Target, a thioesterase domain-containing protein from Pseudomonadota: MCSKRSLRMADNWHMQIRVQMAHTDCTGVVYHANYLNFMEMARSELFSRLCQEHGLTVPQFYQMYGFFVVHGVNITYKQPLRLAEKATVVSRVVKRSRVQTVWHQAVYRGDSANKQLCTDAQVKLAFVNKAMRPAKMPDWLWSTNTEVST

Starting binder, a 93-residue minibinder and the first template: PRPLSPAQRAELRRAILAAVEERNAALGDEAKSPAELEALAENRLDATDRHLRFGGSVNHRFPFPDGRIATLRIRRRGDELTLRLSRSRSASS

The two are predicted to dock like this:
Amino acid sequence: MCSKRSLRMADNWHMQIRVQMAHTDCTGVVYHANYLNFMEMARSELFSRLCQEHGLTVPQFYQMYGFFVVHGVNITYKQPLRLAEKATVVSRVVKRSRVQTVWHQAVYRGDSANKQLCTDAQVKLAFVNKAMRPAKMPDWLWSTNTEVST
Amino acid sequence: PRPLSPAQRAELRRAILAAVEERNAALGDEAKSPAELEALAENRLDATDRHLRFGGSVNHRFPFPDGRIATLRIRRRGDELTLRLSRSRSASS
């Protein structure tokens, strides 16, 4: 297997979003559901990139190993985000076992993580096979303290 | 992988609305209308439903300007839905 980079646990991953009308209520304020959607999009984008770096499409990964399901969310809504604003979703894996990951994710108003925090969450994902039983994720996924999988 | 039942959604809607109404009363000039609160509650209901499709839990925390926090804890186990709304005071400065 080729040497490949993996995202280290605790590395922050950033995704930019521009708030669209579809994300907001009639007053231009982002629906709270869309914070969870933004967070899911950020996790999915990063996951897709890691799959690609390891020569896999996401469907191939699912066929070969399994997939993630959410089994816990703890979310705090602090400040509203509004139509046409830019936001930065900052995501990191804070804990990993063979069958579970724990994420910390936050949505900041603006182009950087140092501005106004709008919402943050802890999201717990279980890794499961097609029978909905715990499955082992590959060692290179969310590995600790390494930039290159071996 | 199932949506919540209509009865479960109705129970959850009431709990979410109660939490958002309480927070709204503390917002002063940023307070939302009753119609806006209902739309907000429905949106949160949809997100909660999606995040409970495979069972598990969702905890929504609603900090108030005065330092209180309302926490709505939702757990789904098979066909059972458990809801608890609690209040606390933020320890953060």

The binding site combined a short helical stretch of the target (His32, Ala33, Leu36) with an exposed strand running from Val69 to Tyr77, flanked by loop residues such as Tyr31, Lys78 and Met132. The starting binder met it with two elements. Its helix 2 set Asn43 against the target's Tyr31, Arg44 against His32, Ala47 against Ala33, and His51 among Leu36, Val70 and Val73. Its strand 1 paired backbone to backbone with the target strand through Ser57, Asn59 and Arg61, while Val58, His60, Phe62 and Pro63 added side-chain contacts. Between helix and strand, Phe54 covered Val69 and Met132.

Every structure and every effect on binding described here was computed from models; none has been tested at the bench. Each mutant was compared with the template, meaning the best design up to that point.

## Mutant 1: Lys32Ala and Gly56Leu

The Lys32Ala/Gly56Leu mutant was predicted to lose a great deal of affinity for the target, so the template stayed as it was. Both positions lie in binder loops. In the template, Lys32 only grazed the target's Val29, and Gly56 only grazed His71. With both substitutions present, the model no longer placed the binder reliably on the target, so there were no new contacts to interpret. One possible reason is that leucine, far bulkier than glycine, was hard to fit beside the target strand. The pair was made together, however, and the loss cannot be assigned to either change.

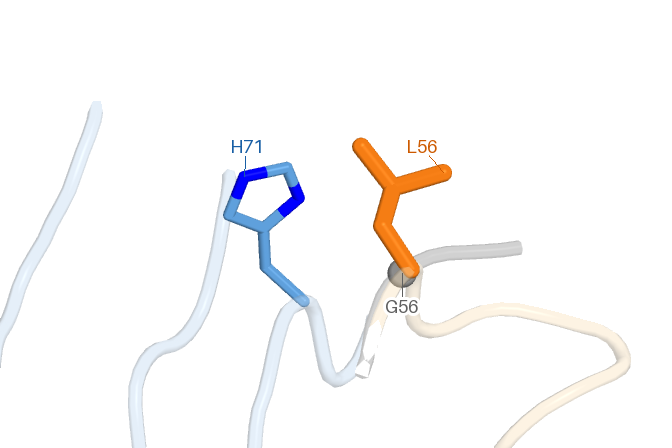
Close-up of Gly56Leu near the target's His71, with the old side chain in gray, the new one in orange and the target residue in blue. Only one of the repeated predictions is pictured each time, with dashes for its possible hydrogen bonds; a bond that most other predictions lack is treated as absent in the text.

## Mutant 2: Lys32Arg and Arg61Lys

Curator note: with Lys32Arg and Arg61Lys in place, the binder plausibly bound the target far better, according to the prediction, and this mutant became the new template. Loop residue 32 changed from a bystander into a participant: Arg32 formed a salt bridge with the target's Asp25, and it hydrogen-bonded to and packed against Thr27. On strand 1, Lys61 kept the backbone pairing with Ile75 and Tyr77 and the packing on Thr76, but gave up arginine's hydrogen bond to Thr76. Nearby, Asn59 gained a hydrogen bond to Asn74, while Pro63 drew away from Thr76 and Tyr77. The attraction between Arg32 and the acidic Asp25 probably helped, although the two substitutions were never separated.

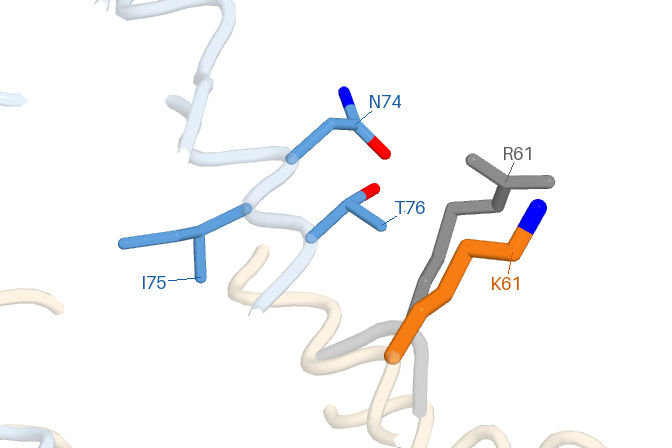
Close-up of Arg61Lys beside the target's Asn74, Ile75 and Thr76.

## Mutant 3: Leu40Glu and Ala70Val

So here's the deal with the Leu40Glu/Ala70Val mutant: it was predicted to bind the target far worse, and the template was kept. Leu40, on helix 2, had packed on the target's Tyr31; Glu40 packed on His32 instead. Residue 70, on strand 2, had no steady target contact before or after. Elsewhere, Arg32 lost its packing on Thr27, Glu36 left Cys26 and Phe62 left Tyr77, while Arg44 gained Tyr77 and Pro63 gained Thr76. Losing a nonpolar side chain beside Tyr31 may have hurt, but the contacts do not account for so large a drop, and the pair leaves the cause open.

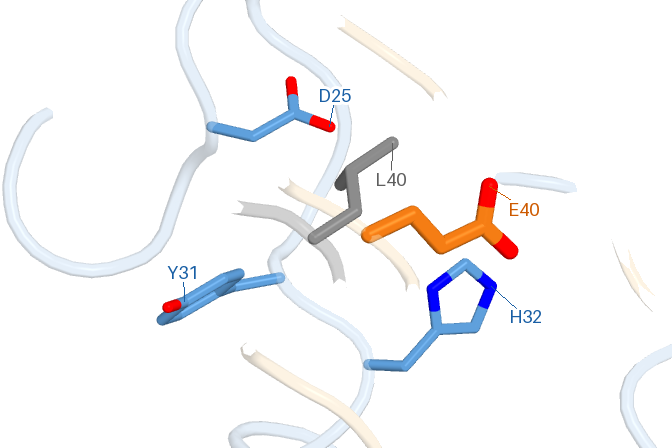
Close-up of Leu40Glu near the target's Asp25, Tyr31 and His32.

## Mutant 4: His60Tyr and Phe62Trp

Applied to this binder, His60Tyr with Phe62Trp was predicted to be neutral for binding the target, and the template was unchanged. Both residues sit on strand 1. His60 had packed on the target's Ile75 and Tyr77 and hydrogen-bonded to Tyr77; Tyr60 kept the packing but not the hydrogen bond. Trp62 packed on Tyr77, as Phe62 had. The likely reason for the even result is that one aromatic ring replaced another at both positions.

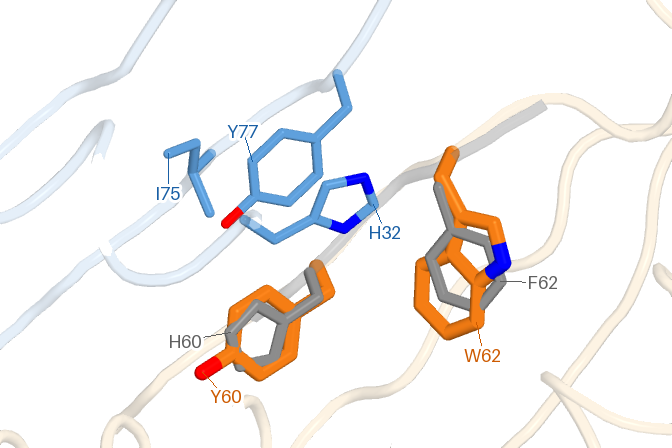
Close-up of His60Tyr and Phe62Trp with the target's His32, Ile75 and Tyr77.

## Mutant 5: Arg44Leu

The Arg44Leu mutant was predicted to gain affinity for the target, and it became the new template. This was a single substitution, so the effect belongs to it. On helix 2, Arg44 had hydrogen-bonded to and packed on the target's His32. Leu44 lost the hydrogen bond, kept the packing and added contact with Ala33. Around it, Leu40 moved from Tyr31 to His32, Phe62 also reached His32, and Pro63 regained Thr76, while Arg32 lost its packing on Thr27 and Pro1 left Met132. A nonpolar side chain probably suited the surface beside Ala33 better than a charged one.

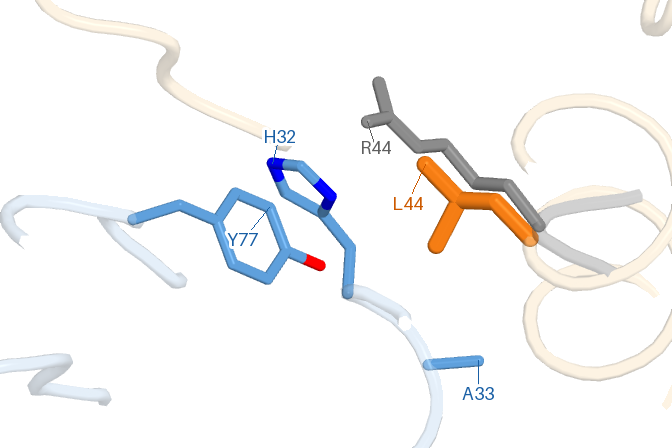
Close-up of Arg44Leu with the target's His32, Ala33 and Tyr77.

## Mutant 6: Val58Met, Asn59Leu and Lys61Met

Curator note: with Val58Met, Asn59Leu and Lys61Met in place, the binder plausibly bound the target worse, again by prediction, and the template was kept. All three changes fell on strand 1, yet their own contacts survived: Met58 packed on the target's Val73, Leu59 on Asn74 and Met61 on Thr76, with the backbone pairing intact. The differences lay on helix 2, where Arg50 lost a hydrogen bond to Asn37 and His51 left Val73, while Asn43 gained a hydrogen bond to the backbone of Ala33. These contacts give no clear reason for the loss, nor do they single out one substitution.

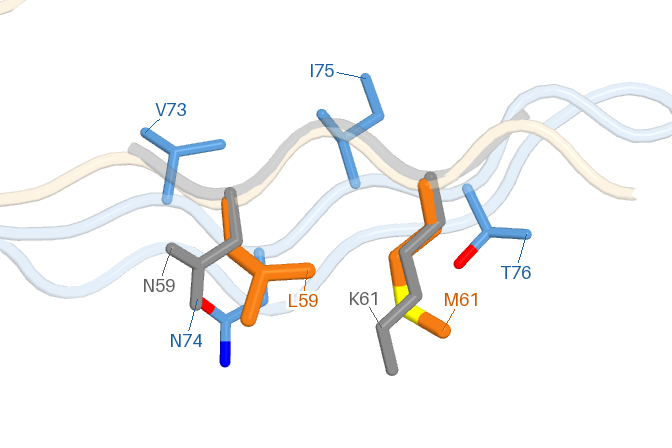
Close-up of Lys61Met and Asn59Leu with the target's Val73, Asn74, Ile75 and Thr76.

## Mutant 7: Val20Leu, Leu40Glu and His51Leu

So here's the deal with the Val20Leu/Leu40Glu/His51Leu mutant: it was predicted to bind the target better, and it became the new template. Leu20, on helix 1, came no closer than the edge of the target's His32. Glu40 packed on Tyr31 and His32 and hydrogen-bonded to both the side chain and the backbone of His32. Leu51 kept all of His51's neighbors: Leu36, Val70 and Val73. Arg23 also gained hydrogen bonds to His32 and the backbone of Tyr77, while Arg50 lost Asn37. Nonpolar Leu51 among nonpolar neighbors is a plausible contributor, but the three changes share the credit. Leu40Glu had appeared in a much weaker mutant before, when residue 44 was still arginine and the partner substitution was different.

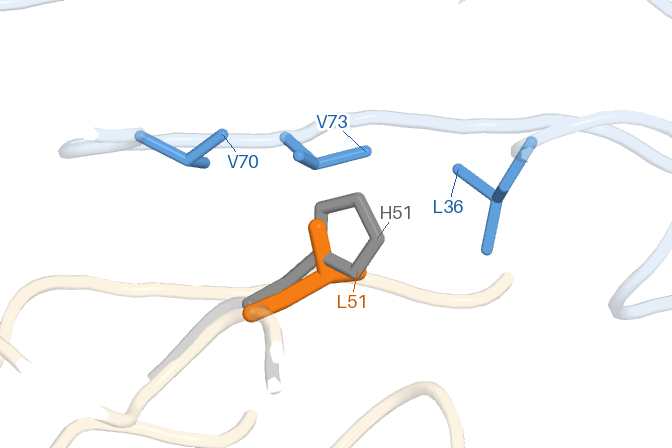
Close-up of His51Leu with the target's Leu36, Val70 and Val73.

## Mutant 8: Ser57Lys and Lys61Ala

Applied to this binder, Ser57Lys with Lys61Ala was predicted to be neutral for binding the target, so the template stayed. Both strand positions kept their backbone pairing, residue 57 with the target's His71 and Val73, and residue 61 with Ile75 and Tyr77. Ala61 still touched Thr76. Asn59 gained a hydrogen bond to Asn74, and Val58 lost its packing on Val73. The preserved pairing probably mattered more here than either side chain.

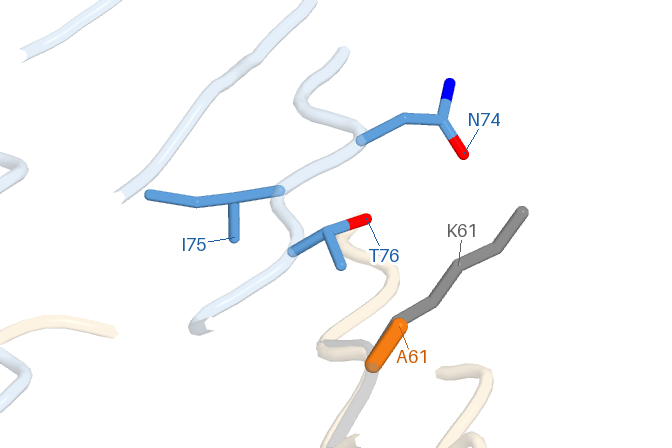
Close-up of Lys61Ala with the target's Asn74, Ile75 and Thr76.

## Mutant 9: Glu36Asp, Glu40Leu and Lys61Pro

The Glu36Asp/Glu40Leu/Lys61Pro mutant was predicted to lose much of its affinity for the target, and the template was retained. Before the change, Glu36 lay at the margin of the target's Thr27, Glu40 engaged Tyr31 and His32, and Lys61 paired with Ile75 and Tyr77. Afterward, the model gave no dependable placement of the binder. Proline is a poor fit for a paired strand and is a reasonable suspect, but three simultaneous changes prevent a firm assignment.

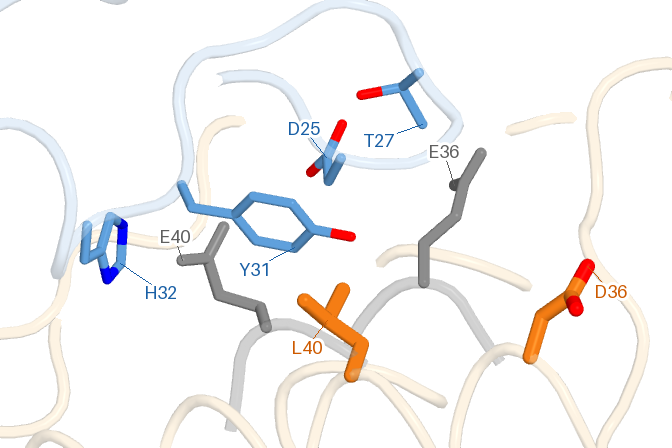
Close-up of Glu40Leu and Glu36Asp near the target's Asp25, Thr27, Tyr31 and His32.

## Mutant 10: Lys61Pro and Phe62Trp

Curator note: with Lys61Pro and Phe62Trp in place, the binder plausibly bound the target far worse, as modeled, and the template was kept. This time the binder was still placed on the site. Pro61 packed on the target's Ile75 and Tyr77 but lost the backbone hydrogen bonds to both. Trp62 left Tyr77 and only skimmed His32. Arg23 lost its hydrogen bonds to His32 and Tyr77, and Glu40 lost the one to the His32 backbone. The broken strand pairing is the likeliest reason, though the tryptophan came with it.

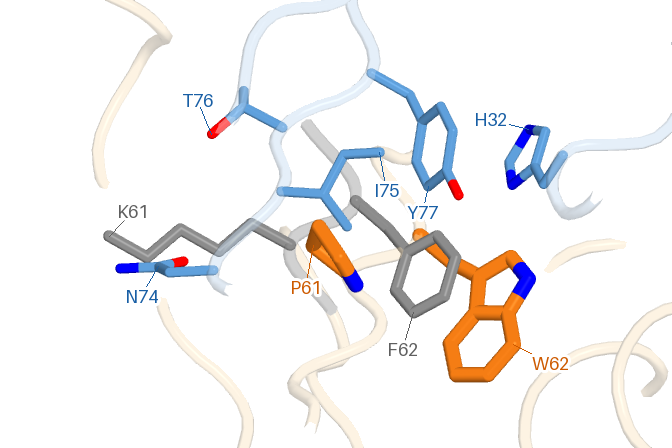
Close-up of Lys61Pro and Phe62Trp with the target's His32, Asn74, Ile75, Thr76 and Tyr77.

## Mutant 11: Ser57Asp

So here's the deal with the Ser57Asp mutant: it was predicted to bind the target about as well as the template, which was kept. Asp57 preserved the backbone pairing with the target's His71 and Val73, and the only recorded loss was Val58's packing on Val73. The side chain at 57 apparently contributed little, whether small and polar or charged.

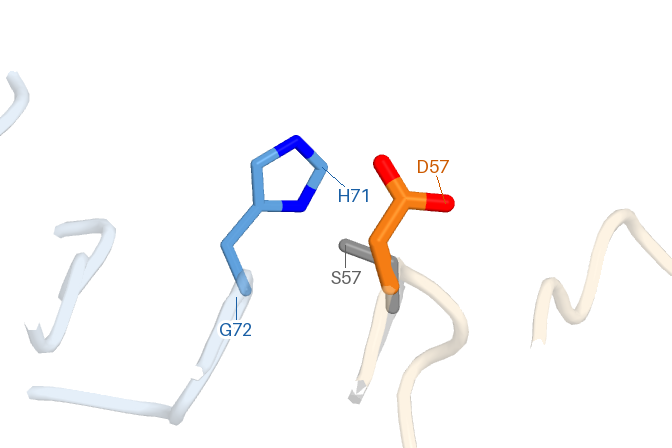
Close-up of Ser57Asp with the target's His71 and Gly72.

## Mutant 12: Lys61Glu

Applied to this binder, Lys61Glu was predicted to be neutral for binding the target, and the template stood. Glu61 kept the pairing with the target's Ile75 and Tyr77 and the packing on Thr76, and added a hydrogen bond to Thr76; Val58 lost Val73. Even a reversal of charge was tolerated, presumably because the backbone contacts remained.

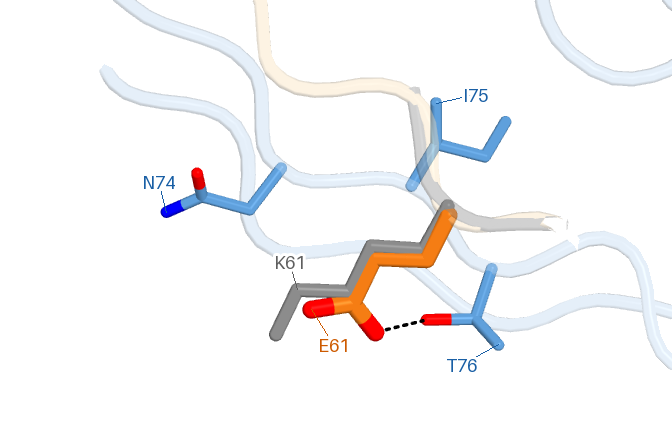
Close-up of Lys61Glu with the target's Asn74, Ile75 and Thr76.

## Mutant 13: Ala47Val and Val58Ile

The Ala47Val/Val58Ile mutant was predicted to keep the affinity of the template, which was not replaced. On helix 2, Val47 held the target's Ala33 and reached Leu36 as well; on strand 1, Ile58 stayed on Val73. Arg50 gained a hydrogen bond to Asn37 and a salt bridge with the target's own Glu40, and Ala39 met Tyr31, but Leu51 lost Val73. Both substitutions were modest enlargements of nonpolar side chains, which may be why little changed.

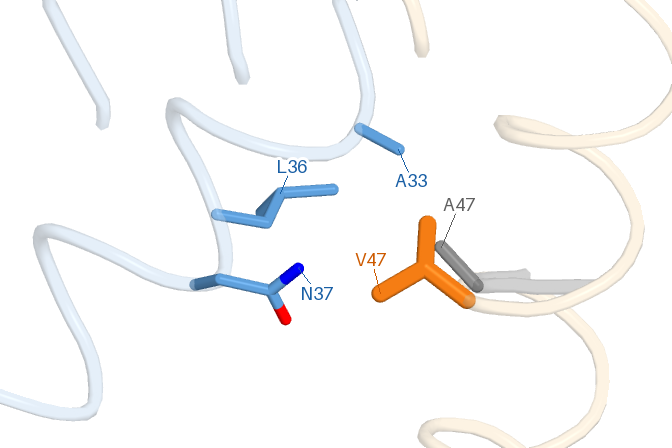
Close-up of Ala47Val with the target's Ala33, Leu36 and Asn37.

## Mutant 14: Glu40Gln, Asn43Ser and Leu51Met

Curator note: with Glu40Gln, Asn43Ser and Leu51Met in place, the binder plausibly bound the target the same, by prediction, and the template was kept. Gln40 hydrogen-bonded to the target's Asp25 and His32 and to the backbones of Val30 and His32, and still packed on Tyr31. Ser43 also stayed on Tyr31, and Met51 retained Leu36, Val70 and Val73. Glu36 gained a hydrogen bond to Thr27. Glutamine is polar like glutamate, and methionine nonpolar like leucine, which fits the even result.

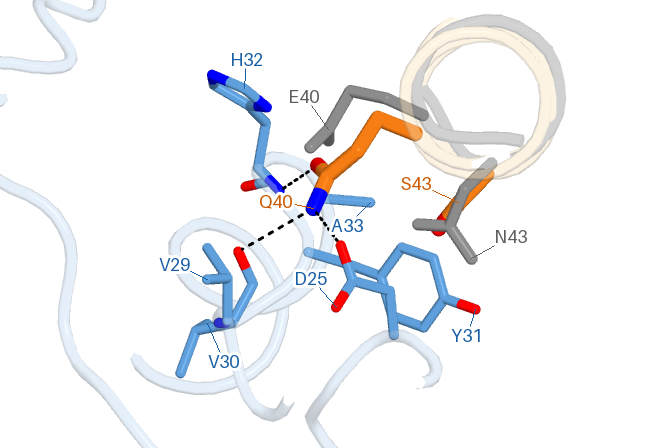
Close-up of Glu40Gln and Asn43Ser with the target's Asp25, Val29, Val30, Tyr31, His32 and Ala33.

## Mutant 15: Glu36Leu, Glu40Arg and Asn43Ser

So here's the deal with the Glu36Leu/Glu40Arg/Asn43Ser mutant: it was predicted to bind the target about the same, and the template remained. Arg40 formed a salt bridge with the target's Asp25 and packed on Tyr31, giving up Glu40's contacts with His32. Leu36 packed on Asp25, and Ser43 stayed on Tyr31. Meanwhile, Arg32 lost its own salt bridge with Asp25, and Arg23 lost its hydrogen bonds to His32 and Tyr77. One salt bridge to Asp25 seems to have stood in for another.

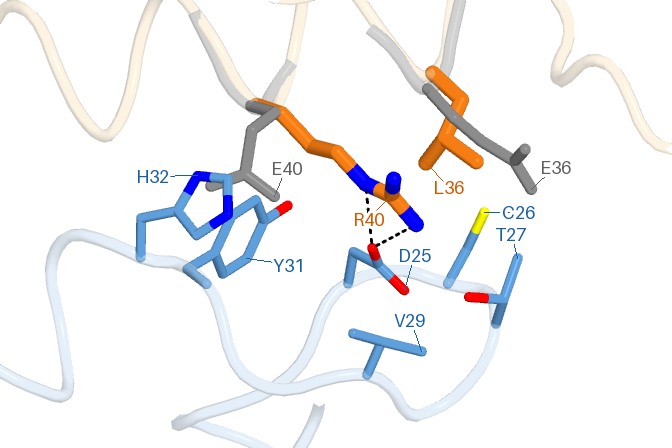
Close-up of Glu40Arg and Glu36Leu with the target's Asp25, Cys26, Thr27, Val29, Tyr31 and His32.

## Mutant 16: Arg23Ala and Ser57Leu

Applied to this binder, Arg23Ala with Ser57Leu was predicted to be neutral for binding the target, and the template was unchanged. Ala23, on helix 1, had no steady contact, so the hydrogen bonds from Arg23 to the target's His32 and the Tyr77 backbone were gone. Leu57 kept the pairing with His71 and Val73. Arg23's bonds were perhaps dispensable, although a small gain from Leu57 could have hidden a small loss.

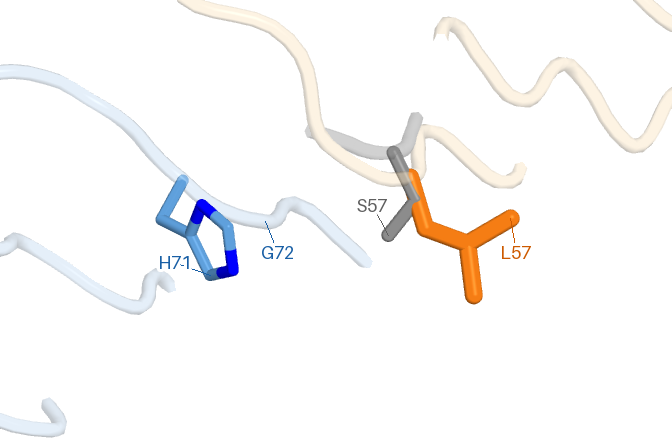
Close-up of Ser57Leu with the target's His71 and Gly72.

## Mutant 17: Phe54Tyr, Asn59Leu and Lys61Arg

The Phe54Tyr/Asn59Leu/Lys61Arg mutant was predicted to keep the affinity of the template, which again stayed in place. Tyr54 still covered the target's Val69 and Met132, Leu59 kept its pairing with Val73 and Ile75 and its packing on Asn74, and Arg61 added a hydrogen bond to Thr76. Val58 lost Val73. The conserved ring at 54 and the intact strand pairing probably explain the balance.

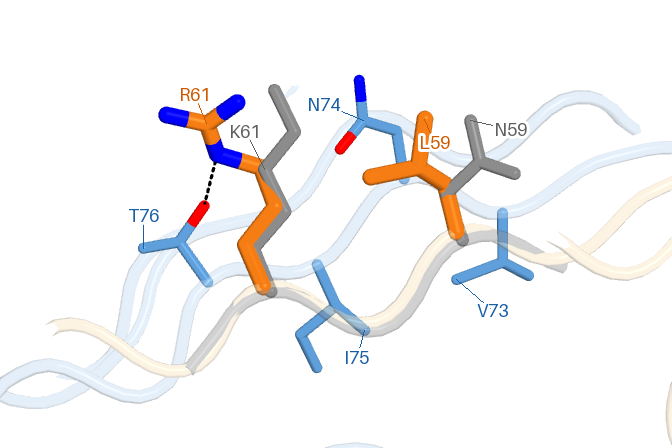
Close-up of Lys61Arg and Asn59Leu with the target's Val73, Asn74, Ile75 and Thr76.

## The final design and what this target wants

The best design overall was Mutant 7, predicted to bind far better than the starting binder. It carried Val20Leu, Lys32Arg, Leu40Glu, Arg44Leu, His51Leu and Arg61Lys: PRPLSPAQRAELRRAILAALEERNAALGDEARSPAELEAEAENLLDATDRLLRFGGSVNHKFPFPDGRIATLRIRRRGDELTLRLSRSRSASS

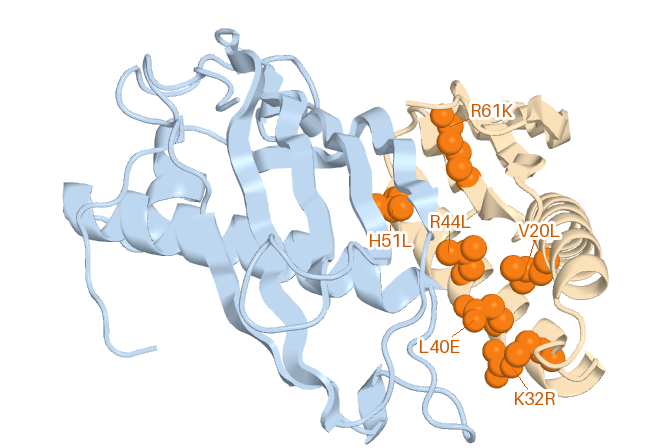
The whole final complex, target in pale blue and binder in pale orange, with the side chains that differ from the start shown as orange spheres.

The predictions favored a binder with a nonpolar helix face, a well-paired strand and a positive charge near Asp25. On helix 2, leucine at 44 was the clearest single gain, resting on the target's His32 and Ala33. Position 51 suited leucine or methionine among Leu36, Val70 and Val73, and position 47 accepted alanine or valine.

Near the target's Asp25, arginine at 32 accompanied the largest improvement, though alongside Arg61Lys. Position 40 depended on its surroundings: glutamate appeared in both a much weaker and a stronger mutant, and glutamine and arginine were tolerated in combinations.

On strand 1, backbone pairing at 57, 59 and 61 appeared to matter more than side-chain identity. Position 57 accepted serine, aspartate, lysine or leucine, and position 61 accepted lysine, arginine, alanine or glutamate. Aromatic residues served at 54, 60 and 62, although tryptophan at 62 also occurred in one poor pair.

The predictions advised against proline at 61, which was present in two strongly weakened mutants, never alone. They also urged caution with leucine at 56 combined with alanine at 32, and with the triple change to Met58, Leu59 and Met61, where the responsible residue remains unknown.